User: The target is the acyl-coenzyme A thioesterase THEM4 from Thermus.

Target sequence: MARNPFLDWLSPERFVRGEGRAELEVAVREEFLQARGAVHGGILASLLDTAMGSAAGSLGVRVVTADLNVSYLRPAVSHRLYVKAQVIYQGDRLYFVEGSVLDHNGSEVARGKGIFFRVG

Starting antibody Fv, numbered sequentially along each chain: VH: EVQLVQSGAEVKKPGSSVKVSCKASGGTDDGFILSWVRQAPGQGLEWMGGINTYYDVTNYAQKFQGRVTITADESTSTAYMELSSLRSEDTAVYYCARNIALQTGLDSWGQGTLVTVSS VL: NFMLTQPHSVSESPGKTVTISCTRSSGNIGSGKVYWYQQRPGSAPTTVIYRNNKRPSGVPDRFSGSIDSSSNSASLTISGLKTEDEADYYCQSFDYSTGNKVFGGGTKLTVL

Computed backbone of the complex, before any changes:
């Protein structure tokens, strides 16, 4: 079985998915941080992509990311992040998905919107 | 090198508050990441909380939630720890310490501030 | 939520080697980094090991740190003991579920 080295490196915890939804948590490691102690925007984008793709895939399809838009709402100064994703529209080949990243206080630090393309 | 100089010893009555200062010098940045750690007589080190002054974000140990307030004044490079509703078991030496870069450990410790709570 | 357990005290003769253990009660010792602090009587702590096994500038190379996943513990090893090494030693790690820095209970090292 092929491993996903990037996902293994992110090391998400409590990763659940089903019914067009996905949730995961991640411990904020030193390697995730930018110079002033907030989580790097690339990490936030990677978490959203992972959760949103998993949400679409939970509907019994294999998808690839076609588009990902991330809005960075607050500095992600947190020891832990909580990610949620939900399919908001399911077409024939296109899955429209939204996602949110929350800090340990429940504040939204980033928001994603994306389009996932069914390949199988 | 960053140096941390703390305010002087204090004697307090039960039920009052104390505010300990920690001034950073020798740095060039407009912010810092700092922790407060205390040590009761003959006891070990206990983390109380910390602050990231770049974003004005604090985190407190559950034990002290509601009694401790950590603040900073970036214009003077000074952090403060205020502990309210003092009891005799709050008698301790209070340390400030900076994080090792962006790591989860500490390296630049202040000299400590003795707070004695007695009636 | 986890605790770090250290022996209360250890002693050894000058020139010998001592190892101070730091055992994590739950979760993996490797999920965080371990730091070691030396505190001489009447003084503030100083860092002698950071990120498991690295020494700050000025710390002699006879101080070393290690991690053992099988026993879920970290160790500080001091070889060539000197009387100046007599101090209290604390391990510290980070609890990613609470955001807390967690200290061990401390170990008093006596050098004969």

Expert: Every structure and shift in binding described here is predicted, not measured.

User: What does light-chain G99Y do to the strength of the complex?

Expert: It is predicted to weaken it greatly. The backbone of Gly99, in CDR-L3, hydrogen-bonds to target His79, but the variant has no reliable binding pose. There may be no room for a ring here. The starting design remains the parent sequence.

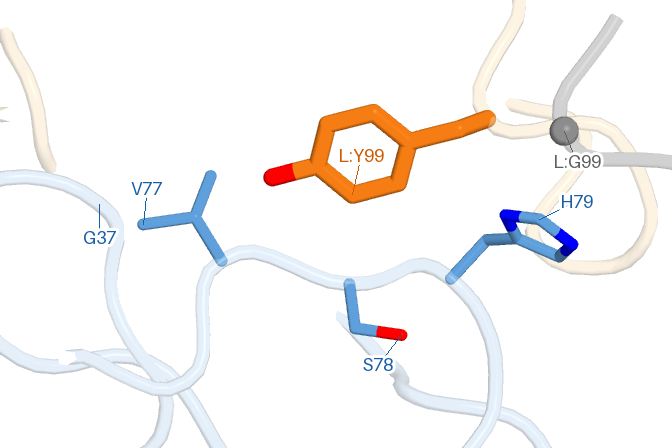
Light-chain G99Y near target Val77, Ser78 and His79, with the old residue gray, the new one orange and target residues blue. Dashes in these pictures mark polar contacts in a single prediction; the text goes by what most predictions agree on, which may be fewer bonds.

User: Does heavy-chain T104R push affinity up or down?

Expert: Up, by prediction, and this variant becomes the parent sequence. In CDR-H3, Thr104 only grazes target Glu30. Arg104 packs against that glutamate, hydrogen-bonds to it through its own backbone, and bonds to the backbone of target Val28, probably thanks to its longer reach. Heavy-chain Leu102 also gains contact with target Gln34, and light-chain Lys33 with target Glu30 and Glu31.

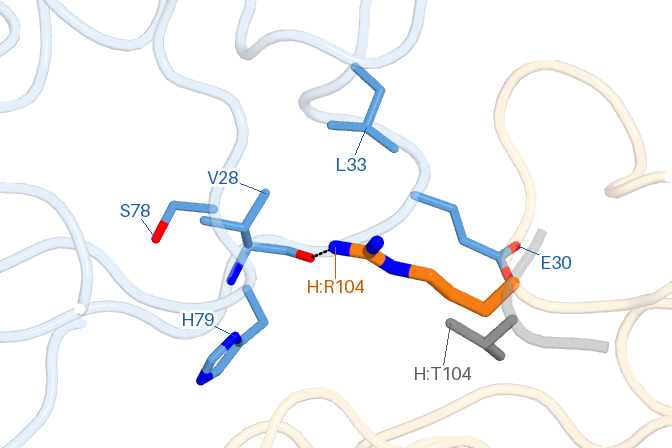
Heavy-chain T104R with target Val28, Glu30 and Leu33.

User: Categorise heavy-chain R104T with light-chain Y96F: affinity-enhancing, affinity-reducing or affinity-neutral.

Expert: Strongly affinity-reducing, as modelled. Arg104 holds target Val28 and Glu30, while Tyr96 lies along target Ala27, Val28 and Arg29. The variant yields no trustworthy pose. Since it amounts to the starting design plus Y96F, the tyrosine hydroxyl may matter, though the contacts do not show why.

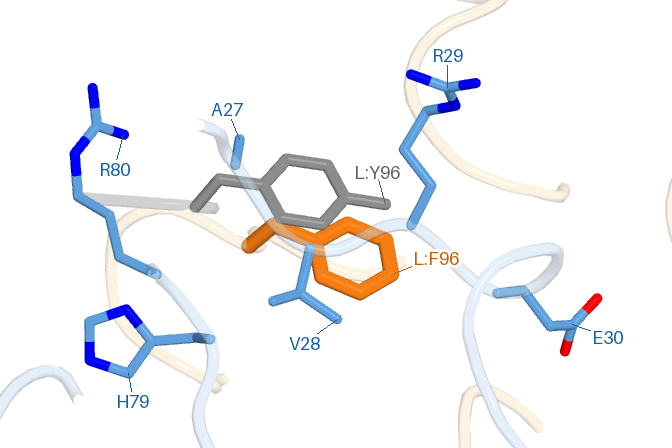
Light-chain Y96F with target Ala27, Val28 and Arg29.

User: Say whether heavy-chain Y54D with light-chain T98M hurts or helps binding.

Expert: Neither, in the prediction, so the parent sequence stays. In CDR-H2, Asp54 keeps the tyrosine's packing against target Arg36 and adds a salt bridge. Light-chain residue 98 only brushes target His79 either way. Light-chain Lys33 loses its hold on target Glu30 and Glu31, perhaps cancelling any gain.

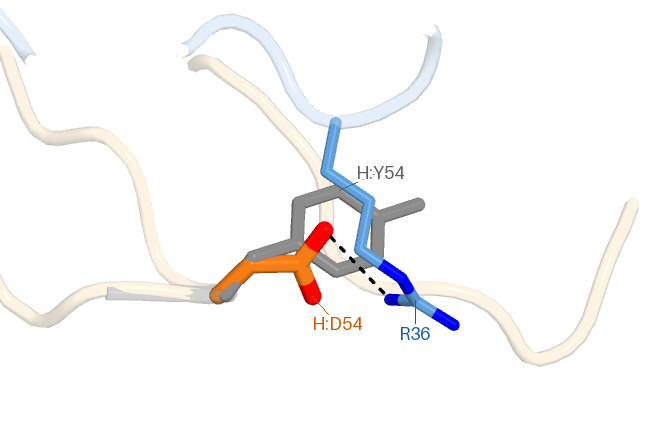
Heavy-chain Y54D with target Arg36.

User: Does light-chain G99Y make the current parent sequence a better binder?

Expert: No, it is expected to be a far worse one, again without a dependable pose. Gly99 hardly contacts target His79 in this background, so crowding or a need for glycine's flexibility seems a likelier cause than a lost hydrogen bond.

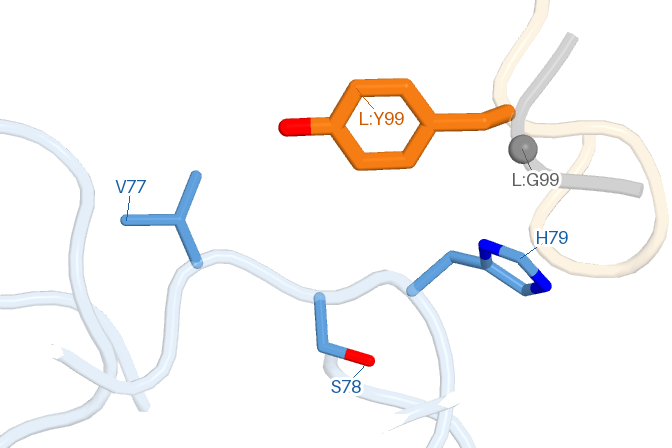
Light-chain G99Y with target Val77, Ser78 and His79.

User: Does binding survive heavy-chain N52Q with light-chain T98S intact?

Expert: No, predicted binding weakens. Gln52 keeps the asparagine's hydrogen bond to the backbone of target Arg36 and adds packing against target Val77, while Ser98 stays peripheral. However, heavy-chain Leu102 loses its packing against target Gln34, and heavy-chain Arg104 and light-chain Lys33 lose theirs against target Glu30. The longer amide may shift the fit, but neither change is isolated.

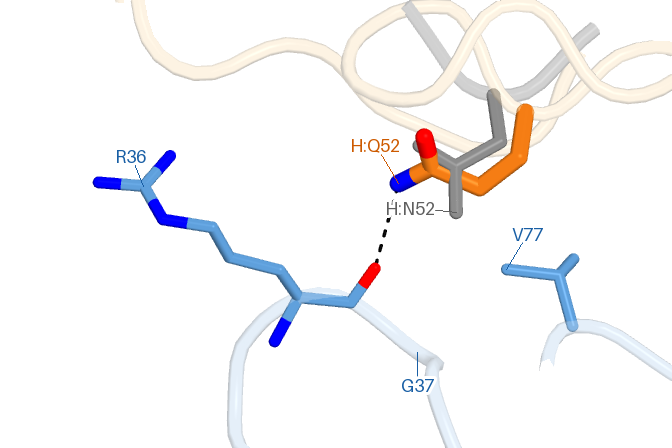
Heavy-chain N52Q with target Arg36, Gly37 and Val77.

User: What do heavy-chain Q103R and light-chain K33Y do to the strength of the complex?

Expert: They are predicted to strengthen it, and both enter the parent sequence. Gln103 rests against target Glu30, whereas Arg103 reaches target Leu33 and Ala35 and hydrogen-bonds to the target backbone at Gln34 and Ala35. In CDR-L1, Tyr33 trades lysine's salt bridge to target Glu31 for a hydrogen bond and packs against Glu31 as well as Glu30. Together these gains apparently outweigh heavy-chain Leu102 losing target Leu33 and Gln34.

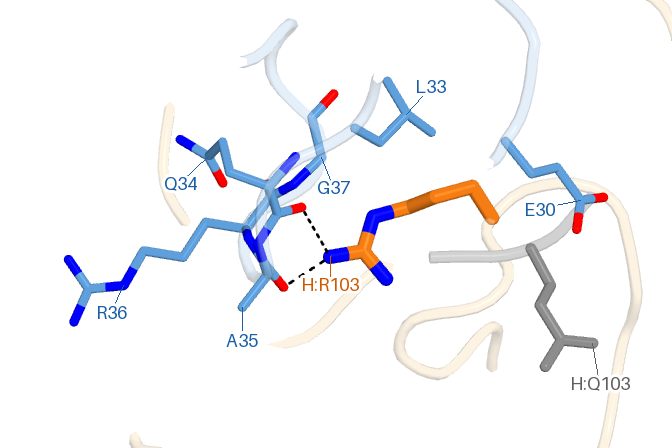
Heavy-chain Q103R with target Glu30, Leu33, Gln34 and Ala35.

User: In your view, does light-chain R51Y with light-chain G99V push affinity up or down?

Expert: Far down, as computed. Arg51, in CDR-L2, forms salt bridges with target Glu30 and Glu31, while neutral Tyr51 scarcely reaches Glu30. Val99 packs against target His79, but light-chain Phe94 loses that histidine and light-chain Tyr96 loses target Ala27. Lost charge pairing and added bulk could both contribute.

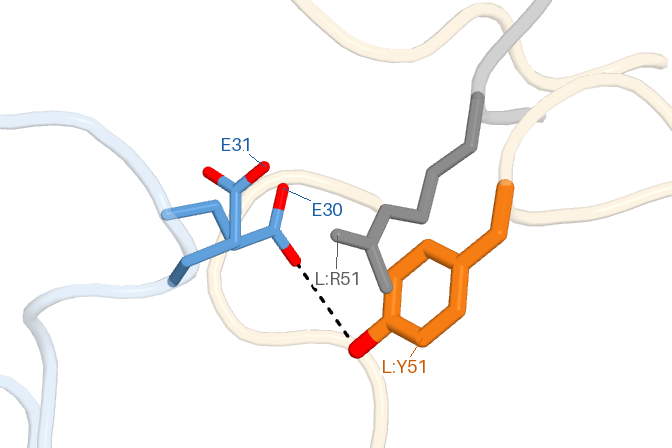
Light-chain R51Y with target Glu30 and Glu31.

User: Is heavy-chain N52D with heavy-chain V57I affinity-enhancing, affinity-reducing or affinity-neutral?

Expert: Sharply affinity-reducing, by prediction. Asn52 hydrogen-bonds to the backbone of target Arg36, and Val57 sits against target Val77. Aspartate lacks the amide's hydrogen-bond donor and isoleucine needs more room, but with no credible pose for the variant, either explanation is tentative.

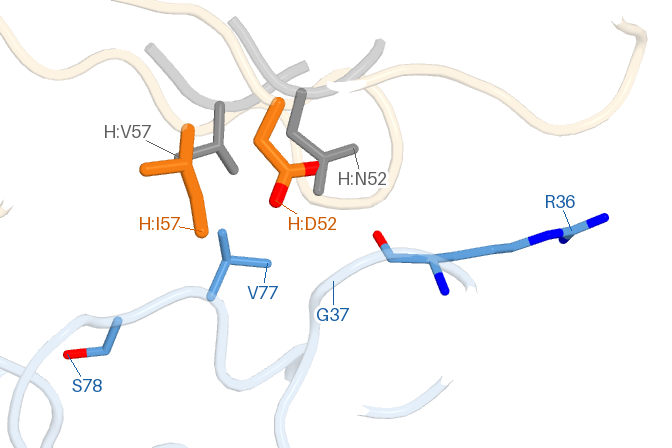
Heavy-chain N52D and V57I, laid onto the parent sequence's pose, with target Arg36 and Val77.

User: Do heavy-chain R104T and D107E hurt or help binding?

Expert: They hurt predicted binding. Thr104 packs against target Glu30 and hydrogen-bonds to it, but lacks arginine's bond to the backbone of target Val28. Residue 107 makes no lasting target contact in either form, so losing the arginine is the likelier cause.

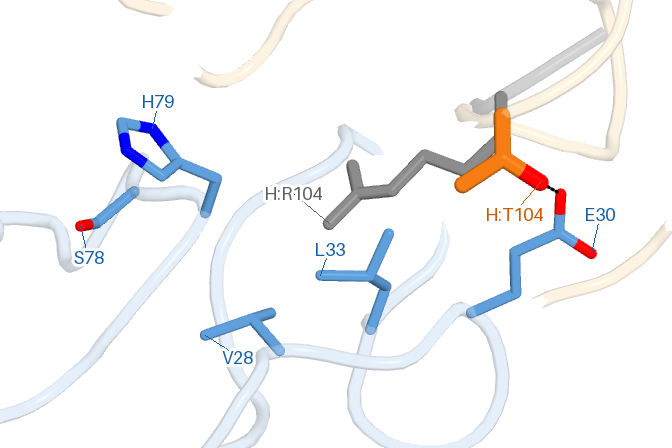
Heavy-chain R104T with target Val28 and Glu30.

User: Do heavy-chain R103F and R104T make this a better binder?

Expert: No, a worse one, as modelled. Phe103 still packs against target Leu33, but its ring cannot replace arginine's hydrogen bonds to the target backbone at Gln34 and Ala35. Thr104 again holds target Glu30 and misses Val28. Both changes give up bonds to the target backbone, which may explain the decline.

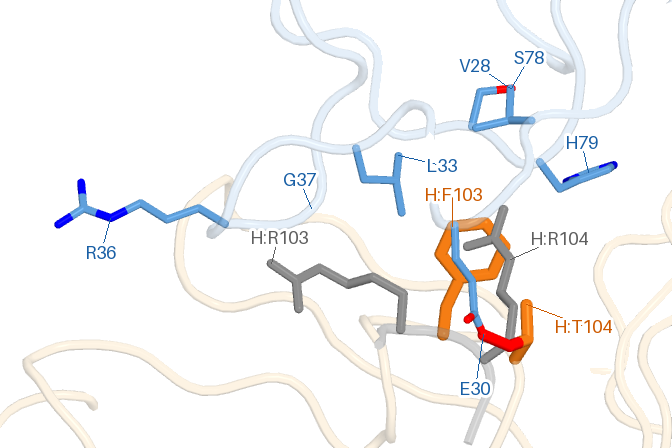
Heavy-chain R103F and R104T with target Val28, Glu30 and Leu33.

User: Does binding survive light-chain Y35H intact?

Expert: No, it is expected to weaken. Tyr35, in CDR-L1, hydrogen-bonds to target Glu30, whereas histidine, probably too short, makes no stable contact. Nearby light-chain Tyr33 also loses its packing against target Glu31.

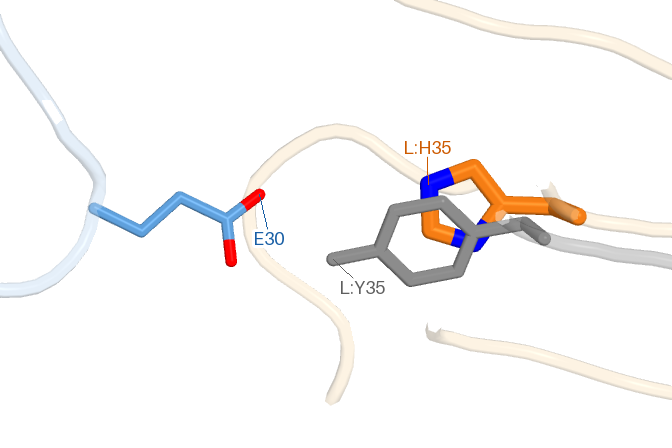
Light-chain Y35H with target Glu30.

User: What do heavy-chain L102S and light-chain S97N do to the strength of the complex?

Expert: They strengthen it in the prediction, and both join the parent sequence. Leu102 now only skims target Glu30, while the smaller, polar Ser102 fits against target Leu33 and hydrogen-bonds to the backbone of target Gln34. In CDR-L3, Asn97 replaces serine's faint contact with target His79 with a hydrogen bond to target Arg80. Either change, or both, could supply the gain.

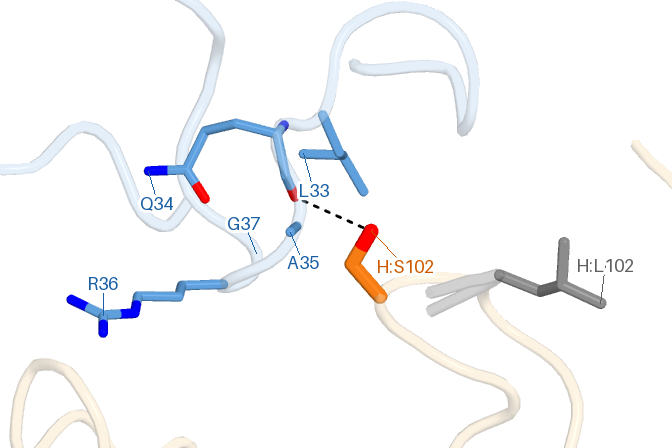
Heavy-chain L102S, with the old binder laid onto the new pose, near target Leu33, Gln34 and Ala35.

User: Does heavy-chain D30W with light-chain Y35N move affinity up or down?

Expert: Down, as computed. Asp30, in CDR-H1, forms a salt bridge with target Arg36, and Tyr35 bonds to target Glu30. Neither replacement keeps a steady contact. Heavy-chain Ser102 also loses its bond to target Gln34, and packing around target Glu30 and Glu31 thins. The result fits a need for tyrosine's reach, but leaves the aspartate's share uncertain.

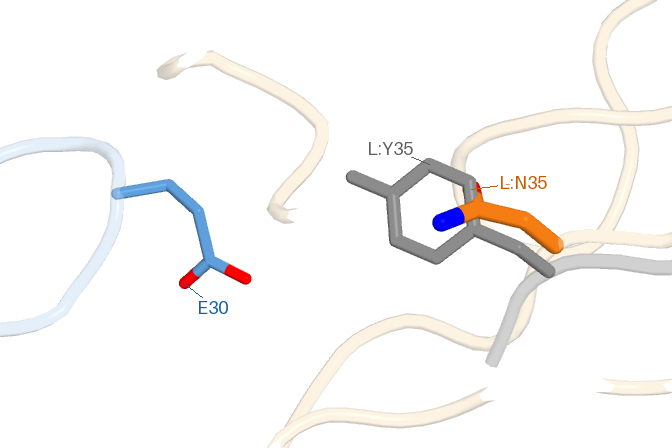
Light-chain Y35N with target Glu30.

User: Categorise heavy-chain Y55N: affinity-enhancing, affinity-reducing or affinity-neutral.

Expert: It is predicted to be affinity-reducing. Tyr55, in CDR-H2, hydrogen-bonds to target Gln34 and nestles among target Arg36, Ala38, Pro75 and Val77. Asn55 merely brushes Val77, suggesting that it takes a large ring to bridge these target loops. Heavy-chain Ala101 gains contact with target Arg36, but heavy-chain Ser102 and light-chain Tyr96 lose hydrogen bonds to the target.

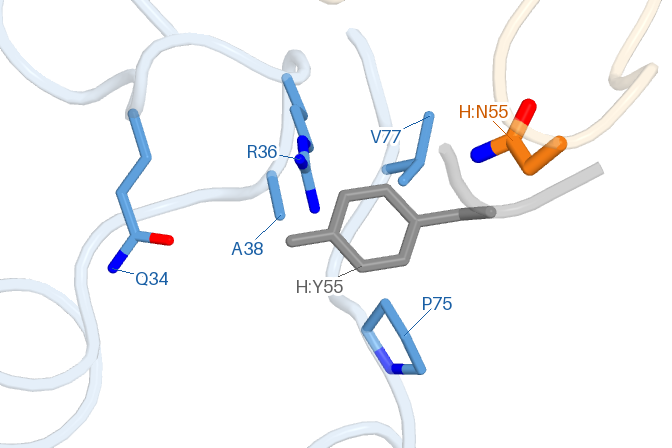
Heavy-chain Y55N with target Gln34, Arg36, Ala38, Pro75 and Val77.

User: Say whether heavy-chain S102L with heavy-chain R104T hurts or helps binding.

Expert: It hurts, as modelled. Leu102 gives up serine's contacts with target Leu33 and Gln34, and Thr104 loses the bond to target Val28. Heavy-chain Arg103 shifts its packing from target Glu30 to Leu33, while light-chain Tyr33 and Tyr96 lose some of theirs. Bonds to the target backbone again seem important.

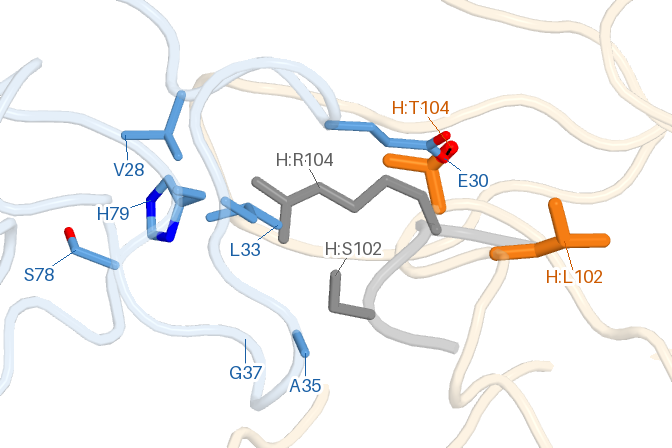
Heavy-chain S102L and R104T with target Val28, Glu30 and Leu33.

User: Does heavy-chain I33L make this a better binder?

Expert: No, predicted binding is about the same, and the parent sequence stays. Ile33, in CDR-H1, only grazes target Arg36 and Gly37, and leucine makes no persistent contact. Elsewhere in the heavy chain, Ala101 gains packing against target Arg36, Ser102 loses its bond to target Gln34 and Arg103 its packing against target Glu30, with little apparent net effect.

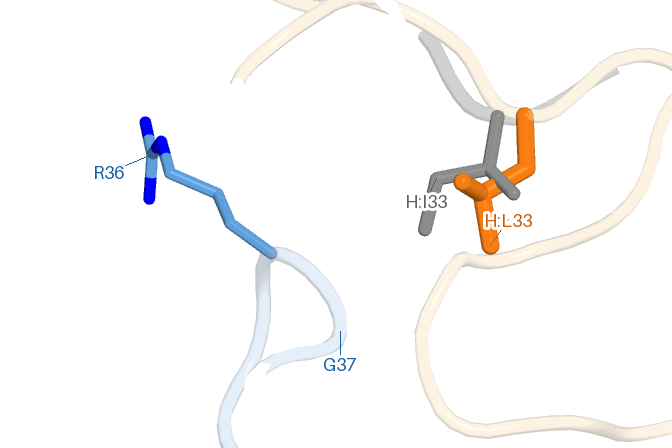
Heavy-chain I33L with target Arg36 and Gly37.

User: Which design comes out best overall?

Expert: The one with heavy-chain L102S, Q103R and T104R and light-chain K33Y and S97N. It is predicted to bind far better than the starting design, with a confidently modelled interface.

Its sequence: VH: EVQLVQSGAEVKKPGSSVKVSCKASGGTDDGFILSWVRQAPGQGLEWMGGINTYYDVTNYAQKFQGRVTITADESTSTAYMELSSLRSEDTAVYYCARNIASRRGLDSWGQGTLVTVSS VL: NFMLTQPHSVSESPGKTVTISCTRSSGNIGSGYVYWYQQRPGSAPTTVIYRNNKRPSGVPDRFSGSIDSSSNSASLTISGLKTEDEADYYCQSFDYNTGNKVFGGGTKLTVL

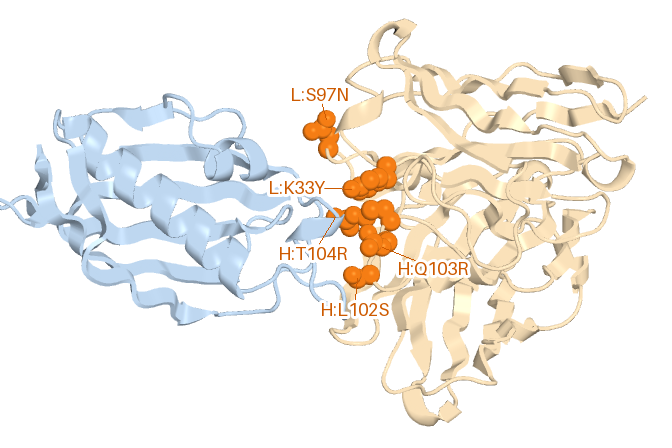
The whole final complex, with the target pale blue, the binder pale orange and side chains that differ from the start as orange spheres.

User: What does this target want from a binder?

Expert: The predictions favor long, positively charged or hydrogen-bonding side chains around target Glu30 and Glu31. These are light-chain Tyr33, Tyr35 and Arg51, heavy-chain Arg103, which ends up in a salt bridge with Glu30, and heavy-chain Arg104, which also reaches the backbone of target Val28.

Along target Leu33 to Ala38 and at nearby Val77, they favor the ring of heavy-chain Tyr55, with small polar heavy-chain Asn52 and Ser102 bonding to the backbone. Heavy-chain Val57 adds packing, and heavy-chain Asp30 pairs with target Arg36. Light-chain Phe94, Tyr96 and Asn97 cover target His79, Arg80 and Ala27 to Arg29 with rings and hydrogen bonds.

The clearest things to avoid are bulk at light-chain Gly99 and shorter side chains at heavy-chain Tyr55, heavy-chain Arg104 or light-chain Tyr35. The other preferences rest on paired changes or contacts alone. Heavy-chain positions 33 and 54 and light-chain position 98 look more tolerant.